Target, a DUF2383 domain-containing protein from Gammaproteobacteria: MGILRSAQQVALQELHQLAQESVDHYRDSAEFVDDSTAAQLFKRIADQRASLVANVAQAIRETGDLPAAPDADRETGEQLLHRLHAWFTADQTQDVLQQRLQAEEDLATALAENASDASDPAFQALHDQFATQISGTVQTLKQAIKS

Starting nanobody, numbered sequentially along the chain: QVQLVESGGGLVQPGGSLRLSCAASGFSISGGNYTAVGWFRQAPGQGLEAVAAILGRGGITYYADSVKGRFTISRDNSKNTLYLQMNSLRAEDTAVYYCAALIIDRSSGGRLSEYWGQGTLVTVSS

Computed backbone of the complex, before any changes:
Amino acid sequence: MGILRSAQQVALQELHQLAQESVDHYRDSAEFVDDSTAAQLFKRIADQRASLVANVAQAIRETGDLPAAPDADRETGEQLLHRLHAWFTADQTQDVLQQRLQAEEDLATALAENASDASDPAFQALHDQFATQISGTVQTLKQAIKS
Amino acid sequence: QVQLVESGGGLVQPGGSLRLSCAASGFSISGGNYTAVGWFRQAPGQGLEAVAAILGRGGITYYADSVKGRFTISRDNSKNTLYLQMNSLRAEDTAVYYCAALIIDRSSGGRLSEYWGQGTLVTVSS
Repeated sequence: MGILRSAQQVALQELHQLAQESVDHYRDSAEFVDDSTAAQLFKRIADQRASLVANVAQAIRETGDLPAAPDADRETGEQLLHRLHAWFTADQTQDVLQQRLQAEEDLATALAENASDASDPAFQALHDQFATQISGTVQTLKQAIKS
Repeated sequence: QVQLVESGGGLVQPGGSLRLSCAASGFSISGGNYTAVGWFRQAPGQGLEAVAAILGRGGITYYADSVKGRFTISRDNSKNTLYLQMNSLRAEDTAVYYCAALIIDRSSGGRLSEYWGQGTLVTVSS
């Protein structure tokens, strides 16, 4: 087998990328906000999503492919986020919650567009797990914004 | 060499609109965990005030309370350019506007550097 990926491998890699980017964004949001309740919420969502990332990565390996390496630079951004936070005096927690809600809804749309390989049971199970997480996360974020 | 060059300032009447541009070179404006870019302003006789910023990764935006709902920060990654759309302008928006960047240099163990443009004047007057 050369360097070309099968349709299954392409779909799994795309799913992996969507899930990993989501983890990174929630971890950034947890680091940025002052409100400890919101920060812990973002951390919990990131951890839930990271478990999905691990499951997708395992499915990728079972096809004989390699999952994309984690972004080695994710942890270097904390210094930048703290300096950026210091630029502003107003609490940004509600704005970040609303931006995270919009991003989660956009992710739902992106995931629906990723559904082209519905005949693959491994892909479909992971896709369904991700969709379920997104739906629950949307409801959780809506409740956090109300409070 | 990191450079930031602002343009688009000028004279505008209250209620008007203006779009500022900041052309960046020497780094990628969308550089993930290594960049954030934003706008500051300094009104006559006032201190420096952060106006808006956008984080390279994820494109999360932040605004000063005084401009929320009126100003929009955005970027065009293909032109490596940051924008500030200013609507419903008021006399108190009169200031020199500066583009700024926070950049982490990966090659030197993660040193954080801050870069500034030369500024562009916005005057809001009848």

All structures and outcomes here were computed, and none was confirmed by experiment.

## Design 1

The nanobody changes Y62→E in CDR2 and L102→D in CDR3 ranked far worse than the parent, the starting sequence. Y62 had packed against target F32, L84, F88 and Q92, and L102 against target L80, R83, L84 and W87. The design could not be placed reliably on the target, plausibly because burying carboxylates against such hydrophobic patches is costly.

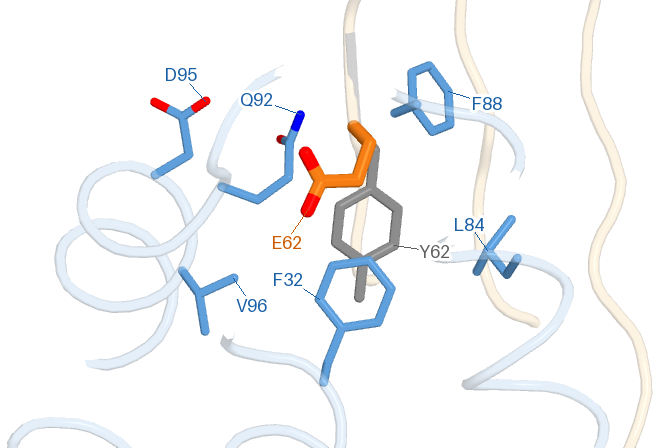
Y62→E laid onto the parent's pose near target F32, L84 and F88, with the old side chain gray, the new one orange and target residues blue. In every panel, a dashed line is a polar contact in that particular model; the text follows the consensus of the predictions, so the two can differ.

## Design 2

Combining R57→G in CDR2 with I104→V in CDR3 underperformed the parent in silico. R57 had formed salt bridges with target D24 and D28, while I104 had rested on target T76 and L80. Both changes removed side-chain atoms, but the modelled complex was too uncertain to show which loss mattered.

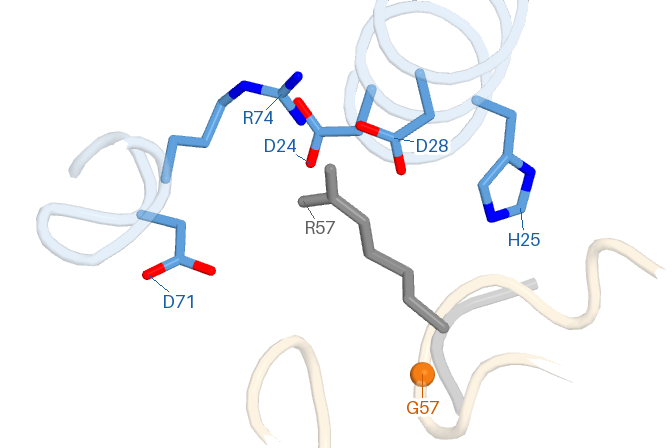
R57→G near target D24, H25 and D28.

## Design 3

With A36→Y in CDR1 and R57→N, the nanobody was predicted to bind more weakly. The small A36 had sat against target L84, where a tyrosine ring may not fit, and asparagine lacked the charge for R57's salt bridges. No dependable binding arrangement emerged to distinguish these possibilities.

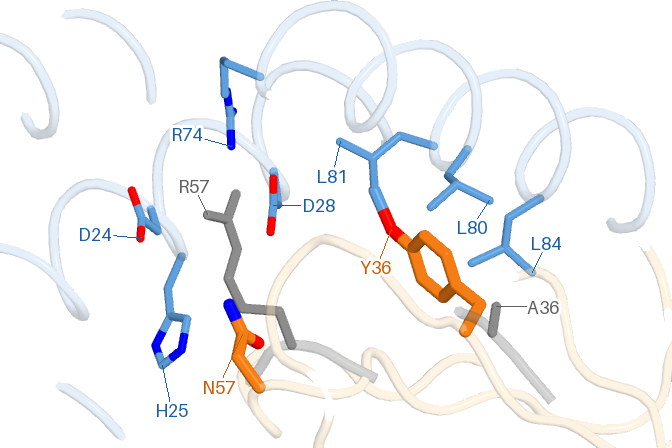
R57→N and A36→Y with target D24, D28 and L84.

## Design 4

A53→W in CDR2, together with L102→F, ranked worse. A53 had contacted target W87 and F88, and L102 had shared the same tryptophan. Two added aromatic side chains may have crowded this patch, although the new complex was too poorly defined to tell.

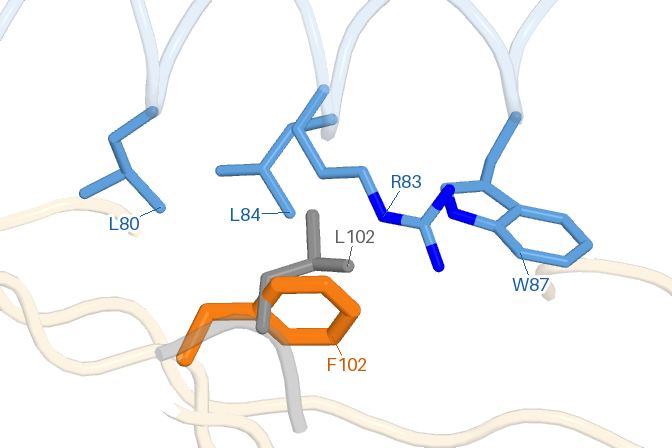
L102→F among target L80, R83, L84 and W87.

## Design 5

Two CDR2 changes, I60→L and Y62→L, outperformed the parent in silico and were carried forward. I60 had only grazed target S29, Q99 and R100, whereas L60 packed against target F32 and V96. L62 kept the tyrosine's partners, target F32, L84, F88 and Q92. Elsewhere, binder Y34 gained contact with target T76, and binder A53 lost it with target W87. The paired leucines probably fitted the hydrophobic surface around target F32 better, though neither was tested alone.

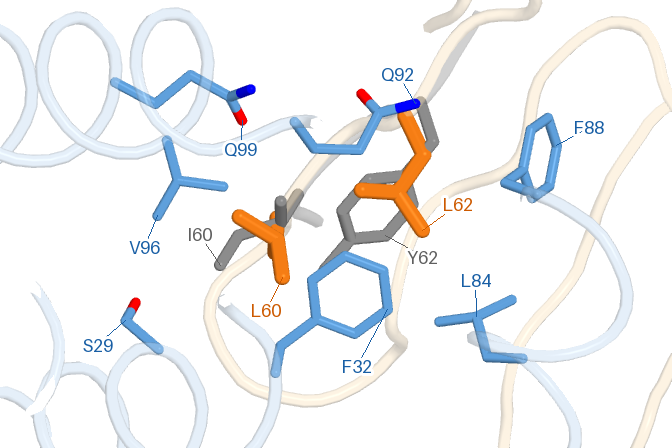
Y62→L and I60→L beside target F32, L84, F88 and V96.

## Design 6

Y34→W in CDR1 and R57→K gave weaker predicted binding than the new parent. W34 kept the contact with target T76 and added target D73. K57, despite retaining a positive charge, lost the salt bridges to target D24 and D28 and found no stable partner. Binder L55 also exchanged target D28 for L84. These losses may have outweighed the larger ring's extra packing.

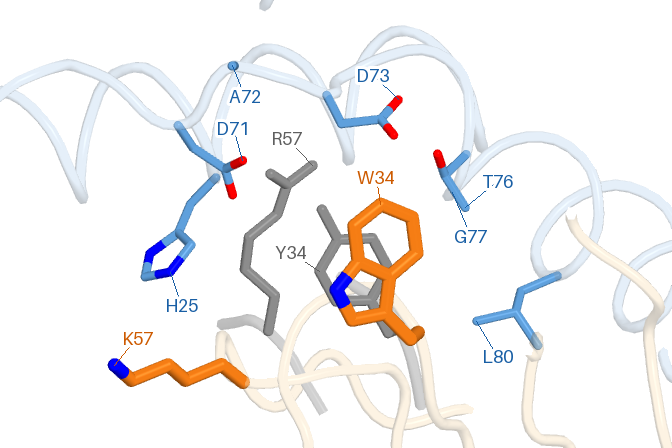
Y34→W and R57→K with target H25, D73 and T76.

## Design 7

Pairing Y34→F with L102→M left the ranking about level, and the parent was retained. F34 lay against target D73 instead of T76. In this parent L102 contacted target R83 and W87, while M102 contacted L80, R83 and L84. An aromatic ring without the hydroxyl and a flexible hydrophobic chain seemed tolerable together.

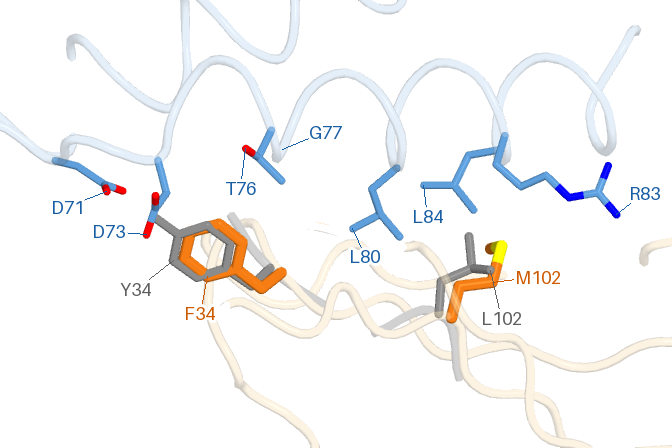
L102→M and Y34→F near target D73, L80, R83 and L84.

## Design 8

The reversion L62→Y, made alongside I104→L, underperformed in silico. Y62 reached the same target residues as the leucine. I104 had spanned target T76, Q79 and L80, but L104 held only T76, and binder L55 lost target D28. Isoleucine's branching may suit this helix better, although the tyrosine could also have contributed.

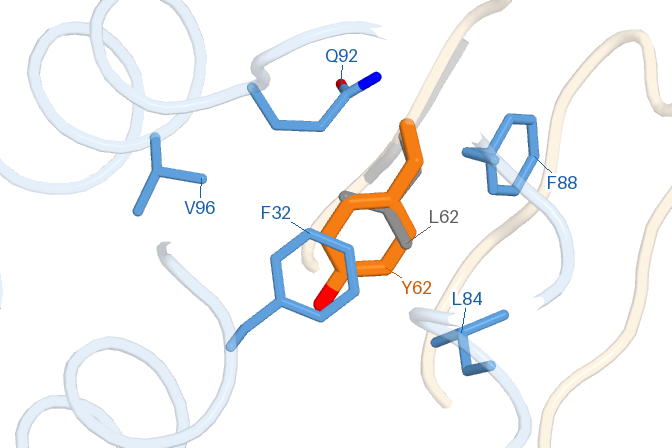
L62→Y among target F32, L84, F88 and Q92.

## Design 9

R57→Q with E114→Q in CDR3 ranked about the same as the parent and was not kept. Q57 gave up the salt bridges to target D24 and D28 and merely brushed H25. Q114 replaced a salt bridge to target R83 with a hydrogen bond and also packed against target W87, while binder L55 gained target L80 and L84. Either the charge pairs contributed little or the new contacts made up for them.

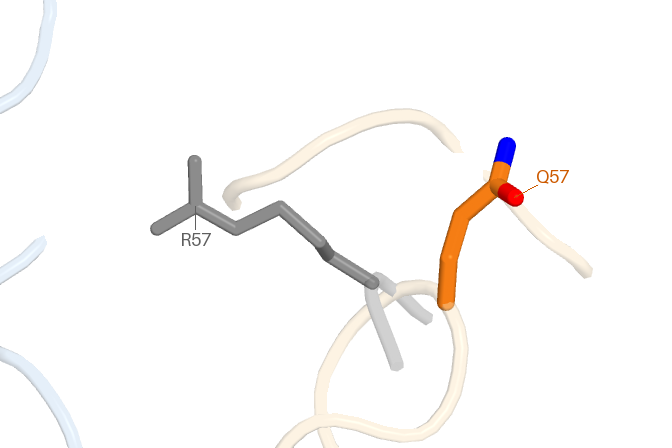
R57→Q with the parent laid onto the new pose and no target residue close enough to draw.

## Design 10

A design carrying L60→F and L62→Y was predicted to bind more weakly. F60 left target F32 and V96 for H25 and R100. Y62 lost its packing with target Q92, binder Y63 lost its backbone hydrogen bond to that residue, and binder L55 lost target D28. New contacts from binder A53, A100 and E114 to target W87 apparently did not offset the disturbance around CDR2.

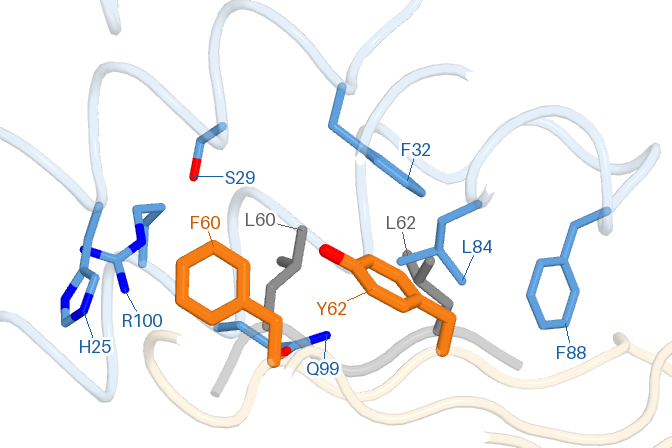
L62→Y and L60→F with target H25, F32, F88 and R100.

## Design 11

Y34→P plus R106→G in CDR3 ranked worse. Y34 had packed against target T76, whereas proline only skimmed that area. Glycine removed R106's salt bridge to target D73, and binder L55 traded target D28 for L84. The pair likely loosened the hold on this acidic edge, and either change could also have altered its loop's shape.

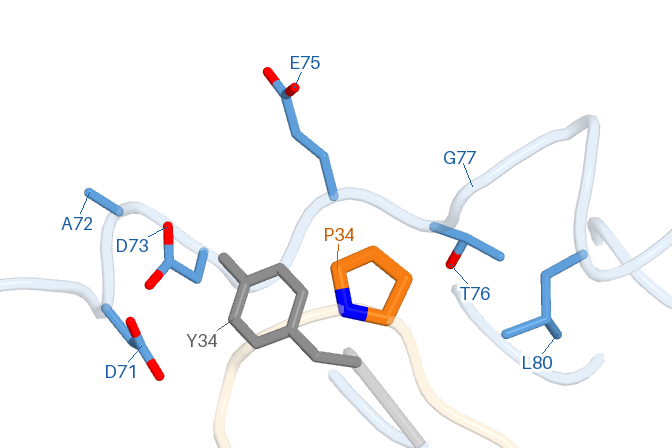
Y34→P near target D73, E75, T76 and G77.

## Design 12

L62→Y, this time with G110→Y in CDR3, underperformed the parent in silico. G110 had hardly reached target Q79, while Y110 hydrogen-bonded to target D73 and packed against T76. Y62 kept the leucine's partners, but binder L60 shifted from target F32 and V96 to Q99, which may explain the decline. Designs 8, 10 and 12 together pointed to a preference for leucine at position 62, though each carried a second change.

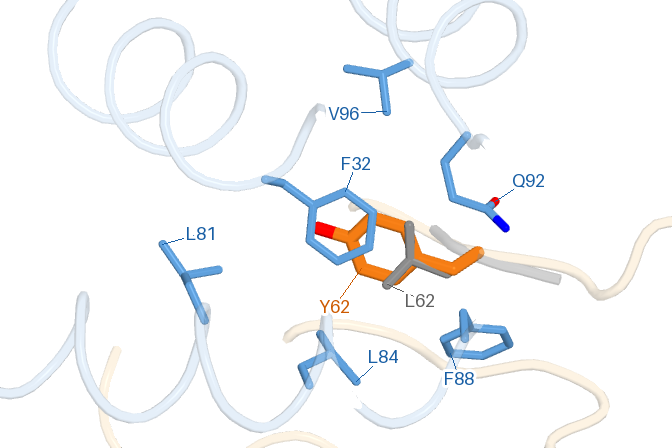
L62→Y beside target F32, L84, F88 and V96.

## Design 13

With T35→N in CDR1 and R57→N, the nanobody was predicted to bind more tightly and became the parent. Position 35 stayed at the fringe of target L80. N57 replaced the arginine's salt bridges with a hydrogen bond to target D28 and a backbone hydrogen bond with target H25. Binder A53 regained target W87, binder L112 picked up target Q79, and binder Y34 lost target T76.

A short amide may suit this polar helix face, although T35→N could have helped indirectly. The result also cast suspicion on A36→Y in design 3, where R57→N had appeared on a different parent.

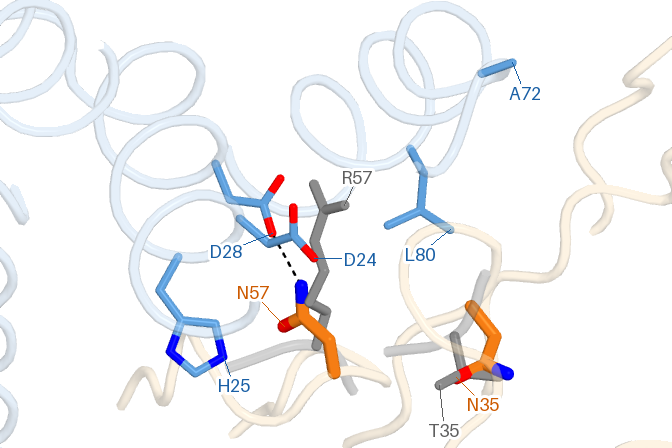
R57→N and T35→N with target H25, D28 and L80.

## Design 14

N33→G in CDR1 and S113→F in CDR3 ranked better, and both passed into the parent. Position 33 only grazed target G77 and L80 before and after, and it lost a marginal contact with target D28. Neither S113 nor F113 engaged the target consistently. Binder Y34 gained packing against target D71, perhaps because glycine let CDR1 adjust, but the changed residues' own contacts did not explain the improvement.

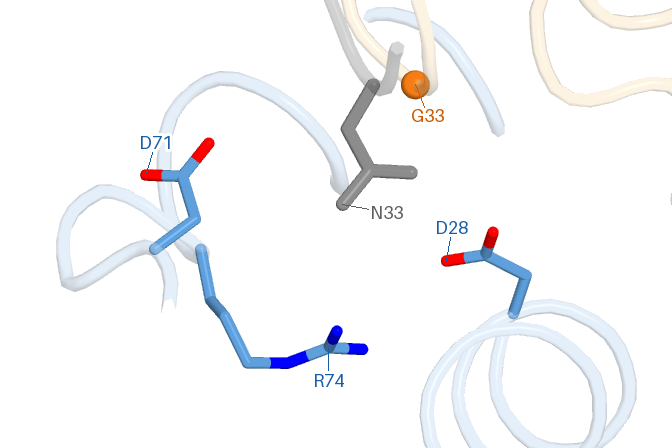
N33→G near target D28, D71 and R74.

## Design 15

G33→Y, combined with G59→N in CDR2, underperformed by a wide margin in silico. Both new side chains hydrogen-bonded to target D28. Y33 also packed against target D28 and R74, while N59 met target H25 and kept the backbone bond with target R100. However, binder N57 lost its backbone bond with target H25, binder L55 left target D28, and binder Y34 swapped packing on target D71 for a hydrogen bond to D73. The added bulk may have displaced contacts worth more than those it created.

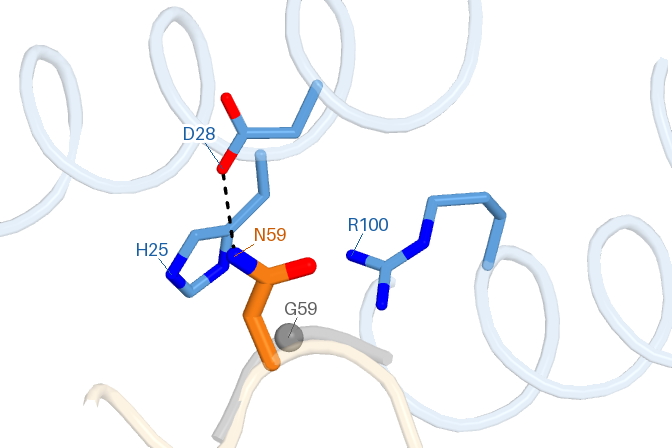
G59→N beside target H25, D28 and R100.

## Design 16

The CDR3 changes L102→Y and I104→S gave much weaker predicted binding. L102 had covered target L80, R83, L84 and W87, of which Y102 kept only L80. S104 lost the isoleucine's hold on target T76 and L80. Binder A36 also parted from target L84, and binder Y34 moved from target D71 to D28 and R74. The more polar pair probably fitted this hydrophobic helix face poorly, with effects spreading to CDR1.

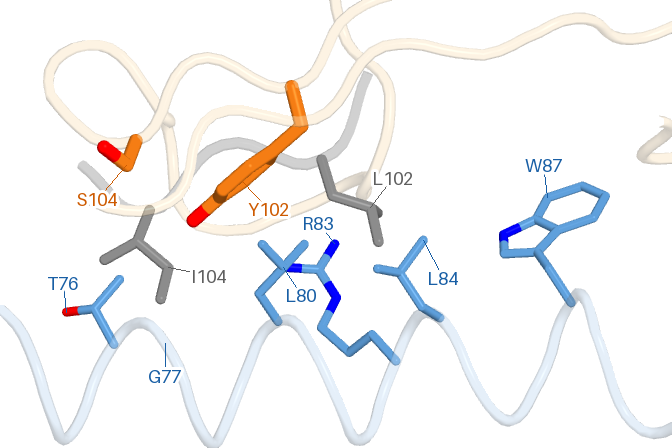
L102→Y and I104→S along target T76, L80, R83, L84 and W87.

## Overall assessment

Design 14 was the best and ranked far better than the starting nanobody. It carried N33→G, T35→N, R57→N, I60→L, Y62→L and S113→F, and its interface was predicted with confidence.

Final sequence: QVQLVESGGGLVQPGGSLRLSCAASGFSISGGGYNAVGWFRQAPGQGLEAVAAILGNGGLTLYADSVKGRFTISRDNSKNTLYLQMNSLRAEDTAVYYCAALIIDRSSGGRLFEYWGQGTLVTVSS

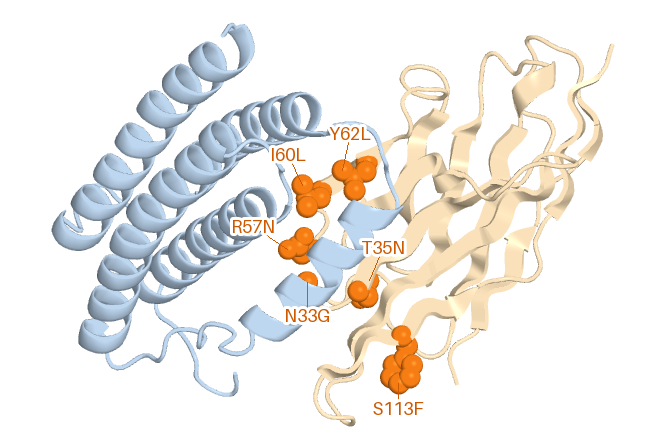
The whole final complex, with the target pale blue, the binder pale orange and side chains that differ from the start as orange spheres.

Because changes always came in pairs, preferences at single positions remained inferences. The predictions favored aliphatic side chains over the target's hydrophobic helices: binder L60 and L62 around target F32, and binder L102, I104 and L112 along target T76 to W87. Methionine appeared acceptable at position 102. The binder's small A36, A50, A53 and A100, with framework F40, completed the packing over target L84, W87 and F88.

At the polar rim, the favored binder used the short amide of N57 at target H25 and D28, and aromatic Y34 and basic R106 at target D71. Binder G59, T61 and Y63 made backbone hydrogen bonds with target R100, Q99 and Q92, respectively. Binder K68 paired with target D95 and binder E114 with target R83, though glutamine seemed tolerable at 114.

The predictions disfavored designs with acidic residues at binder positions 62 and 102, aromatic rings at 36, 53, 60, 62 or 102, or replacements for I104. They also argued against removing Y34 and R106 together, and against enlarging both G33 and G59, even though that added contacts.